# Nanobody designs against a DUF4274 domain-containing protein from Bacillales

Target sequence: MDDILYDESEQKRCKKIKRLDSSVLLHAVVNGYNWDDGPEAMIVAFENPACATITLFDLYERMDADYWLEMDEEEIAESEERKRWRMLAMQLKEKLADE

Starting nanobody, numbered sequentially along the chain: QVQLVESGGGLVQAGGSLRLSCAASGSDEPIKHMGWYRQAPGKQRDFLAVINSGGNADYADSVKGRFTISRDNAKNTAYLQMNSLKVEDTAVYYCAALTIGPGTKLYWGQGTQVTVSS

The predicted pose of the binder on its target:
């Protein structure tokens, strides 16, 4: 139960990001993100249809997607958060390959 | 591996124009995405523009209409045409390139200074 209460502000942040329909506002969210807050808000930003190519590229750079793509499988497996960062980096790579 | 060299920076008066170039070496294929960032002293890095190998471009809202990104795939070179320059555009401008494939990697240039005087 404590984990649910700790996620309350993250859940509200993710809900707000999911509802954005402005590419400019999404870009600002990615640009100002506090990377200590974990991957979930950035996964929601990536999944938002308003997310433009410039924002995808900026997200790739700011999250250091190269680092997550290059990390050993054993090290990735150490936590769910690392798995989620790696998953986002892989999805970004795939989407940018199509762009 | 891939190396990026920016050129074309310098001193220009407000209202003026500059054209930056970013030449990539070390890749036989056209680089998938090339882009431009800038950073002024004491500020966070700003992403300005990106262009894919097919020539499709996207821009930050702050420079849309004033800056144009283009590329020459035969030379593996990207360009940033900067018009109607303002003092606020004063920064170091960096080229970035994202290769896609077995070894996906983001590369950076060393940067070129652009100074806009009033």
């Amino acid at each position: 139960m404590d984990d649910i209460l700790y996620d309350e502000s993250e859940q509200k942040r993710c809900k707000k990001i999911k509802r954005l329909d402005s590419s400019v506002l999404l870009h600002a969210v990615v640009n100002g993100y506090n990377w200590d807050d974990g991957p979930e808000a950035m996964i929601v930003a990536f999944e938002n249809p308003a997310c433009a190519t410039i924002t995808l590229f900026d997200l790739y750079e700011r999250m250091d997607a190269d680092y997550w793509l290059e990390m050993d499988e054993e090290e990735i497996a150490e936590s769910e958060e690392r798995k989620r960062w790696r998953m986002l980096a892989m999805q970004l790579k795939e989407k940018l390959a199509d762009e | 591996q891939v190396q990026l060299v920016e050129s074309g920076g310098g001193l220009v008066q407000a209202g003026g124009s500059l054209r930056l170039s970013c030449a990539a070496s070390g890749s036989d294929e056209p680089i998938k995405h090339m882009g431009w960032y800038r950073q002024a002293p004491g500020k966070q890095r700003d992403f300005l523009a990106v262009i894919n190998s097919g020539g499709n471009a996207d821009y930050a809202d702050s420079v849309k209409g004033r800056f144009t990104i283009s590329r020459d795939n035969a030379k593996n070179t990207a360009y940033l045409q900067m018009n109607s320059l303002k003092v606020e555009d004063t920064a170091v401008y960096y080229c970035a390139a994202l290769t896609i494939g077995p070894g996906t990697k983001l590369y950076w240039g060393q940067g070129t200074q652009v100074t806009v005087s009033s």

All structures and binding outcomes here were computed, not measured.

## H33S

The model suggested that H33S left affinity far lower than in the starting design. In CDR1, histidine had rested against target F57, L96 and E99 and hydrogen-bonded to the L96 backbone. Serine kept only F57, probably being too short to reach the others.

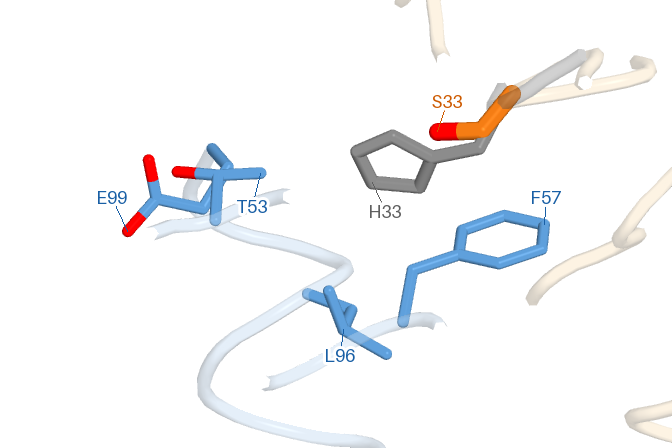
H33S beside target T53, F57, L96 and E99, with the old side chain gray, the new one orange and target residues blue. In every panel, a dashed line is a polar contact in that particular model; the text counts only contacts that most of the models share.

## G101Y

Computed against the best design so far, G101Y was about flat for binding and was not kept. This CDR3 glycine only grazed target K93, and the added tyrosine ring found no lasting partner.

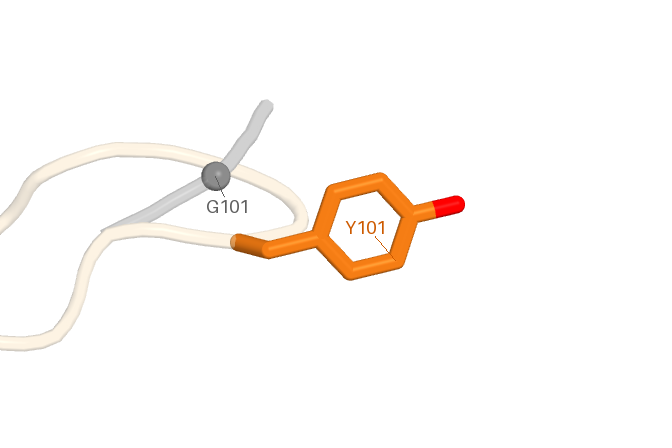
G101Y, with no target residue close enough to draw.

## G55L

The G55L swap was predicted to leave affinity roughly unchanged and was set aside. Neither glycine nor leucine at this CDR2 position made steady contact with the target.

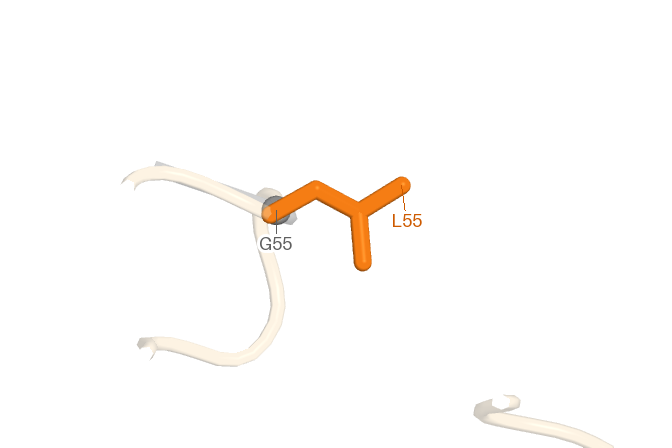
G55L, with no target residue near enough to show.

## H33N + V50L

With H33N + V50L, much of the predicted affinity was lost, and the pair was dropped. Asparagine, like serine, kept target F57 but gave up L96 and E99. In CDR2, leucine met the same target residues as valine: T53, I54 and F57. The missing contacts pointed to binder position 33, though this design alone could not separate the swaps.

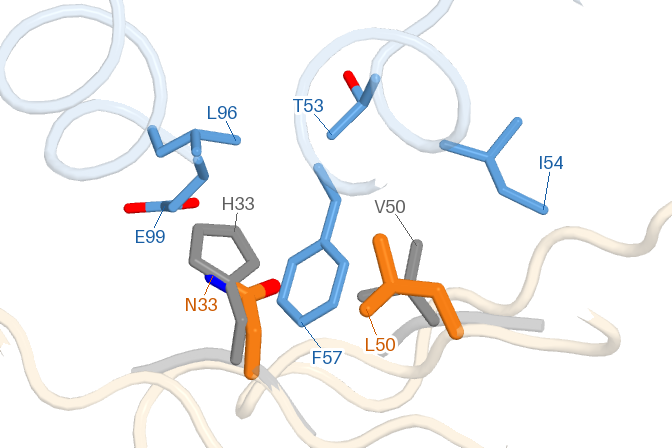
H33N + V50L with target T53, I54, F57, L96 and E99.

## D58Y + L98R

The model suggested that D58Y + L98R left affinity far below that of the best design so far. Binder D58 in CDR2 had touched target I54 and hydrogen-bonded to its backbone, while L98 in CDR3 had nestled against target F57, Y60 and L96. The variant could not be placed reliably. Burying arginine's charge in that hydrophobic patch may have been costly, but either swap could have been responsible.

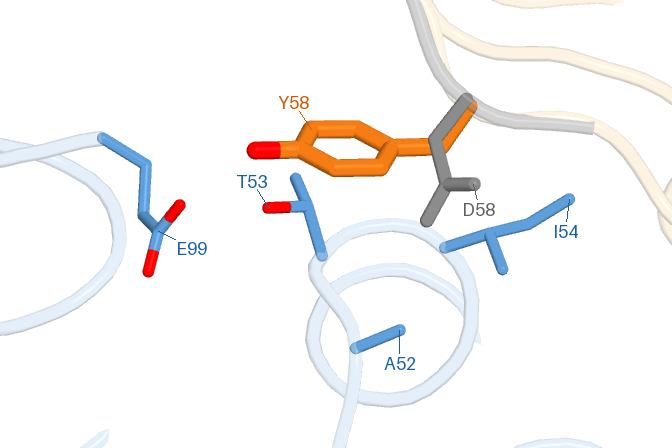
D58Y overlaid on the earlier design's pose, near target A52, T53, I54 and E99.

## V50L

Computed on its own, V50L was positive for binding and became the best design so far. Leucine still lay against target T53, I54 and F57, and its extra reach may have filled this largely hydrophobic surface better. The result also implicated H33N in the earlier paired loss.

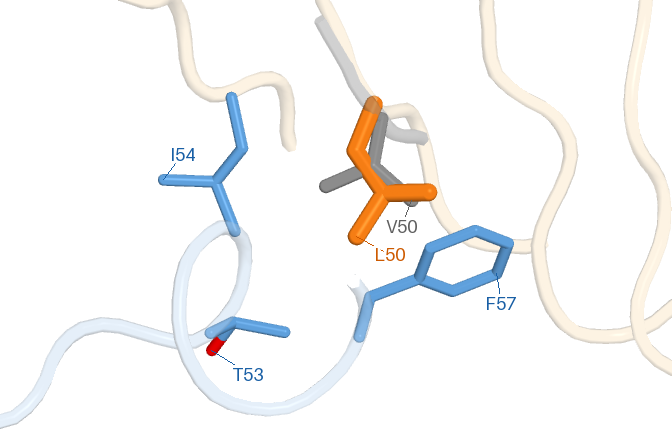
V50L beside target T53, I54 and F57.

## H33F

The H33F swap was predicted to leave affinity about where it stood and was not adopted here. Phenylalanine kept target F57 and L96 and added T53, but lost E99 and the backbone hydrogen bond. In CDR3, binder A96, L98 and T104 slipped off target F57, L96 and Y60, respectively. Set beside serine and asparagine, this suggested that a ring's bulk mattered more than the hydrogen bond.

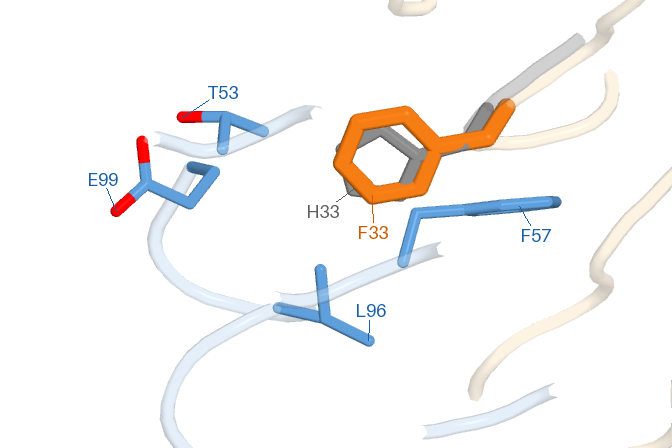
H33F among target T53, F57, L96 and E99.

## T104R

T104R cost a great deal of predicted affinity and was discarded. The CDR3 threonine had sat against target Y60 and K93, whereas arginine left both and merely brushed the acidic D66 and E70. New contacts from binder K32 to target E99 and binder L106 to target Y60 did not compensate.

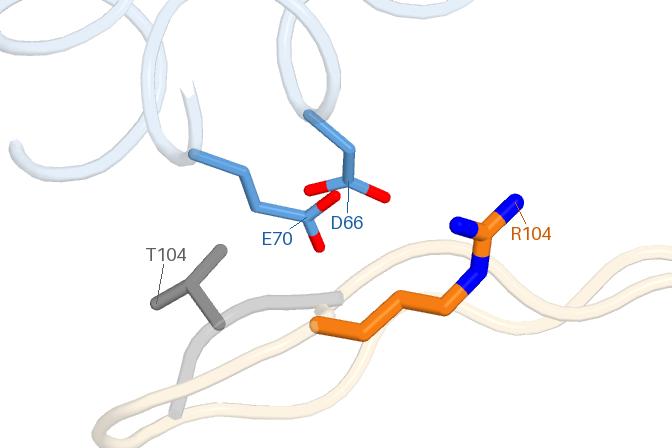
T104R near target D66 and E70, with the old binder overlaid on the new pose.

## T104L

The model suggested that T104L left affinity far lower than before, so threonine stayed. Leucine still touched target Y60 and K93, and the contacts did not explain the drop. Since both replacements were larger than threonine, the site may favor a small side chain.

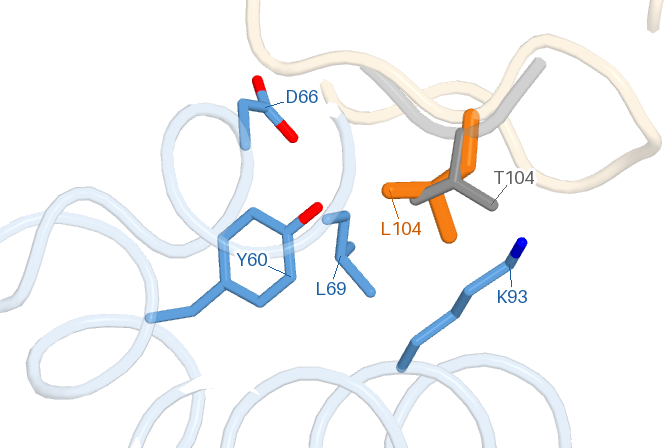
T104L with target Y60, D66, L69 and K93.

## L98P

Computed against the best design so far, L98P was strongly negative for binding and was dropped. Leucine had bridged target F57, Y60 and L96, while the proline variant had no dependable binding position. Proline reaches less far and restricts the backbone, and either property could have unsettled the base of CDR3.

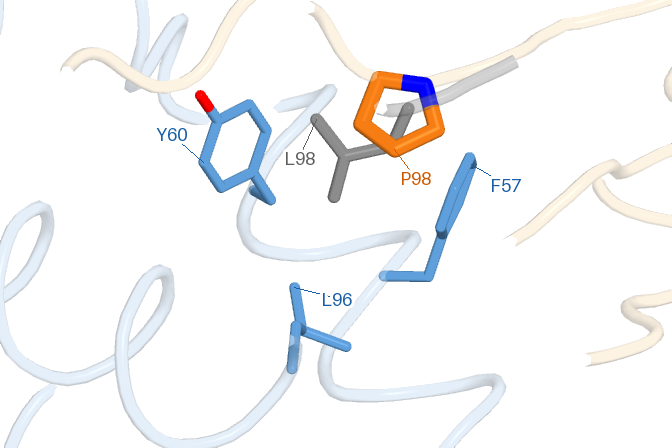
L98P overlaid on the earlier design's pose, beside target F57, Y60 and L96.

## D58I

The binder's D58I swap sharply compromised predicted affinity and was not kept. Aspartate had touched target I54, and isoleucine reached both I54 and T53. Binder L106 also gained target Y60, but binder L50 lost target T53 and I54, and binder F47 lost target D58. The branched side chain may have displaced better-placed neighbors.

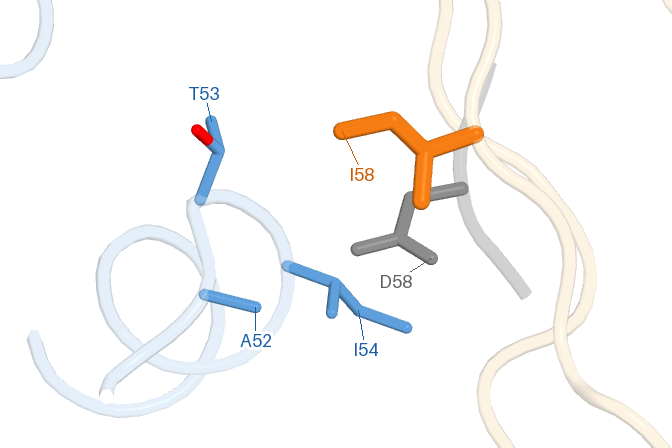
D58I near target A52, T53 and I54.

## Y59T

With Y59T, predicted affinity was essentially neither gained nor lost, and tyrosine stayed. Both side chains at this CDR2 position only skimmed target I54. Binder T104 lost its contact with target Y60 at no evident cost.

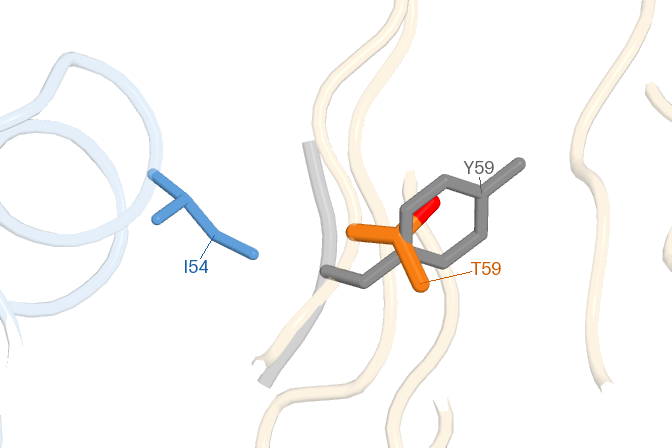
Y59T beside target I54.

## G35S

The model suggested that G35S left affinity higher than before, and it joined V50L in the best design so far. The CDR1 glycine had made no steady contact, but serine reached target F57, perhaps filling a small gap beside the ring. Binder F47 and A96 lost their contacts with that residue, while framework Q44 gained a hydrogen bond to the backbone of target N31. This wider adjustment may have contributed too.

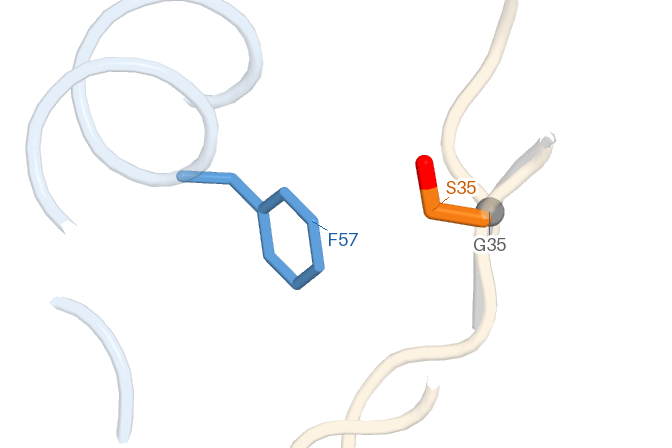
G35S next to target F57.

## L50I

Computed against the best design so far, L50I was strongly negative for binding, so leucine stayed. Isoleucine held target I54 and F57 but lost T53, while binder F47 regained target F57. Like the original valine, isoleucine branches close to the backbone, a shape that seemed to fit less well here.

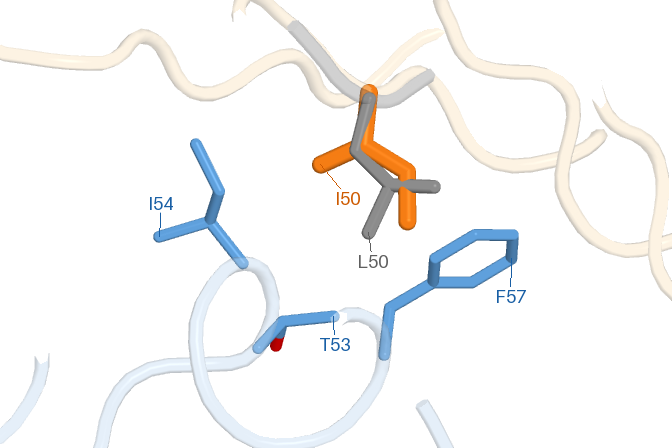
L50I with target T53, I54 and F57.

## H33F + L106M

The H33F + L106M pair boosted predicted affinity, and both swaps were carried forward. Phenylalanine traded histidine's hydrogen bond to the target L96 backbone for packing against L96 and T53, keeping F57 and E99. In CDR3, methionine retained leucine's contacts with target F57 and E61 and its backbone hydrogen bond to D66, and added Y60. Binder Y37 lost target E61, and binder L98 lost target L96.

Methionine's flexibility may have suited the aromatic surface. However, L106M was never tested alone, and H33F had been neutral only before G35S was present, so neither swap could be credited separately.

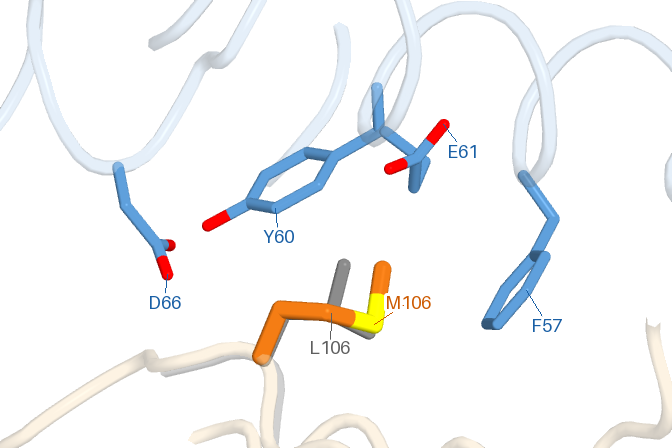
L106M beside target F57, Y60, E61 and D66.

## L98V

L98V brought a large loss of predicted affinity and was discarded. Leucine had lain against target F57 and Y60, and the valine variant could not be positioned with confidence. Even a shorter hydrophobic residue did not substitute, suggesting that leucine's reach and shape mattered.

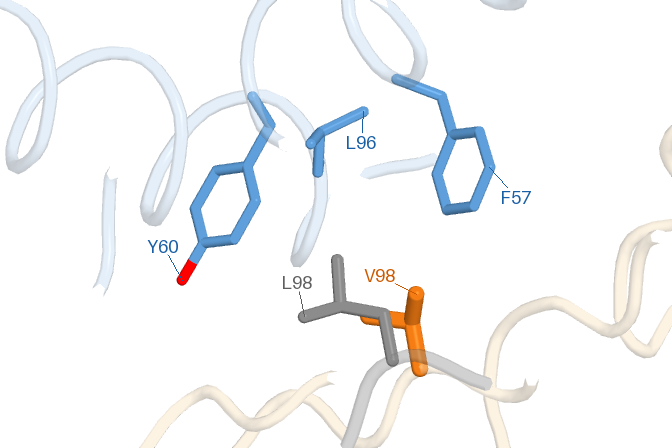
L98V overlaid on the earlier design's pose, near target F57, Y60 and L96.

## L50F

The model suggested that L50F left affinity lower than before, and it was not kept. Phenylalanine touched target T53, I54 and F57 as leucine had, but the surroundings shifted. Binder F33, Y37 and F47 lost target T53, D58 and H27, respectively. Binder Y37 regained target E61, and the binder G101 backbone hydrogen-bonded to target K93. The ring was probably too bulky to fit without disturbing its neighbors.

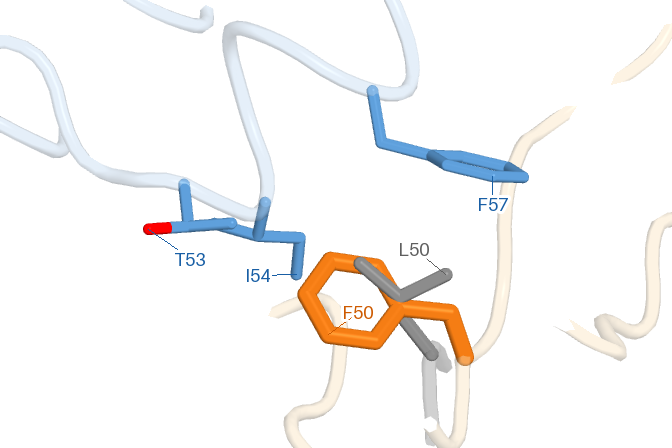
L50F beside target T53, I54 and F57.

## Final design and what the target favors

The best design overall carried H33F + G35S + V50L + L106M. It had a confidently modelled interface and was predicted to bind far better than the start.

Final sequence: QVQLVESGGGLVQAGGSLRLSCAASGSDEPIKFMSWYRQAPGKQRDFLALINSGGNADYADSVKGRFTISRDNAKNTAYLQMNSLKVEDTAVYYCAALTIGPGTKMYWGQGTQVTVSS

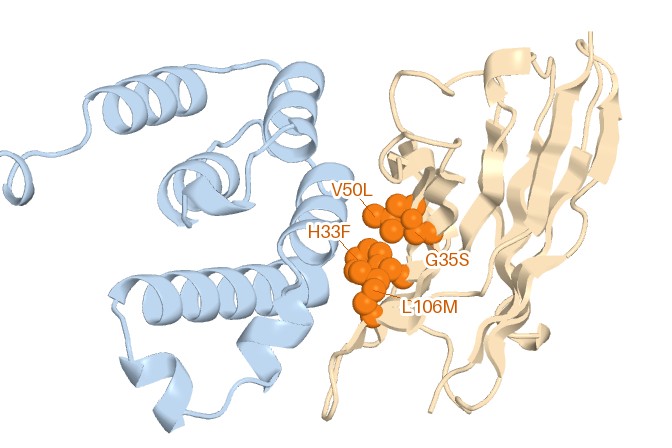
The whole final complex, with the target pale blue, the binder pale orange and side chains that differ from the start as orange spheres.

The predictions favored close, mostly hydrophobic packing around target F57 and its neighbors T53, I54, Y60 and L96. On the binder, that meant a ring at position 33, serine over glycine at 35, and leucine at both 50 and 98. Methionine at 106 was favored in combination with F33. Threonine at 104 and aspartate at 58 outperformed the replacements tried.

Around this core, binder Y37 hydrogen-bonded to target D58, binder Q44 to target N31, and binder K105 formed a salt bridge with target E70. Framework F47 and W108 added aromatic packing. None of these residues was varied, so their importance remained untested.

The predictions argued against small polar residues at binder position 33, valine, isoleucine or phenylalanine at 50, proline or valine at 98, and larger side chains at 58 and 104. Swaps at 55, 59 and 101, which had little or no target contact, made little difference. Added hydrophobicity alone was not enough, and the exact shape of each side chain appeared to matter more.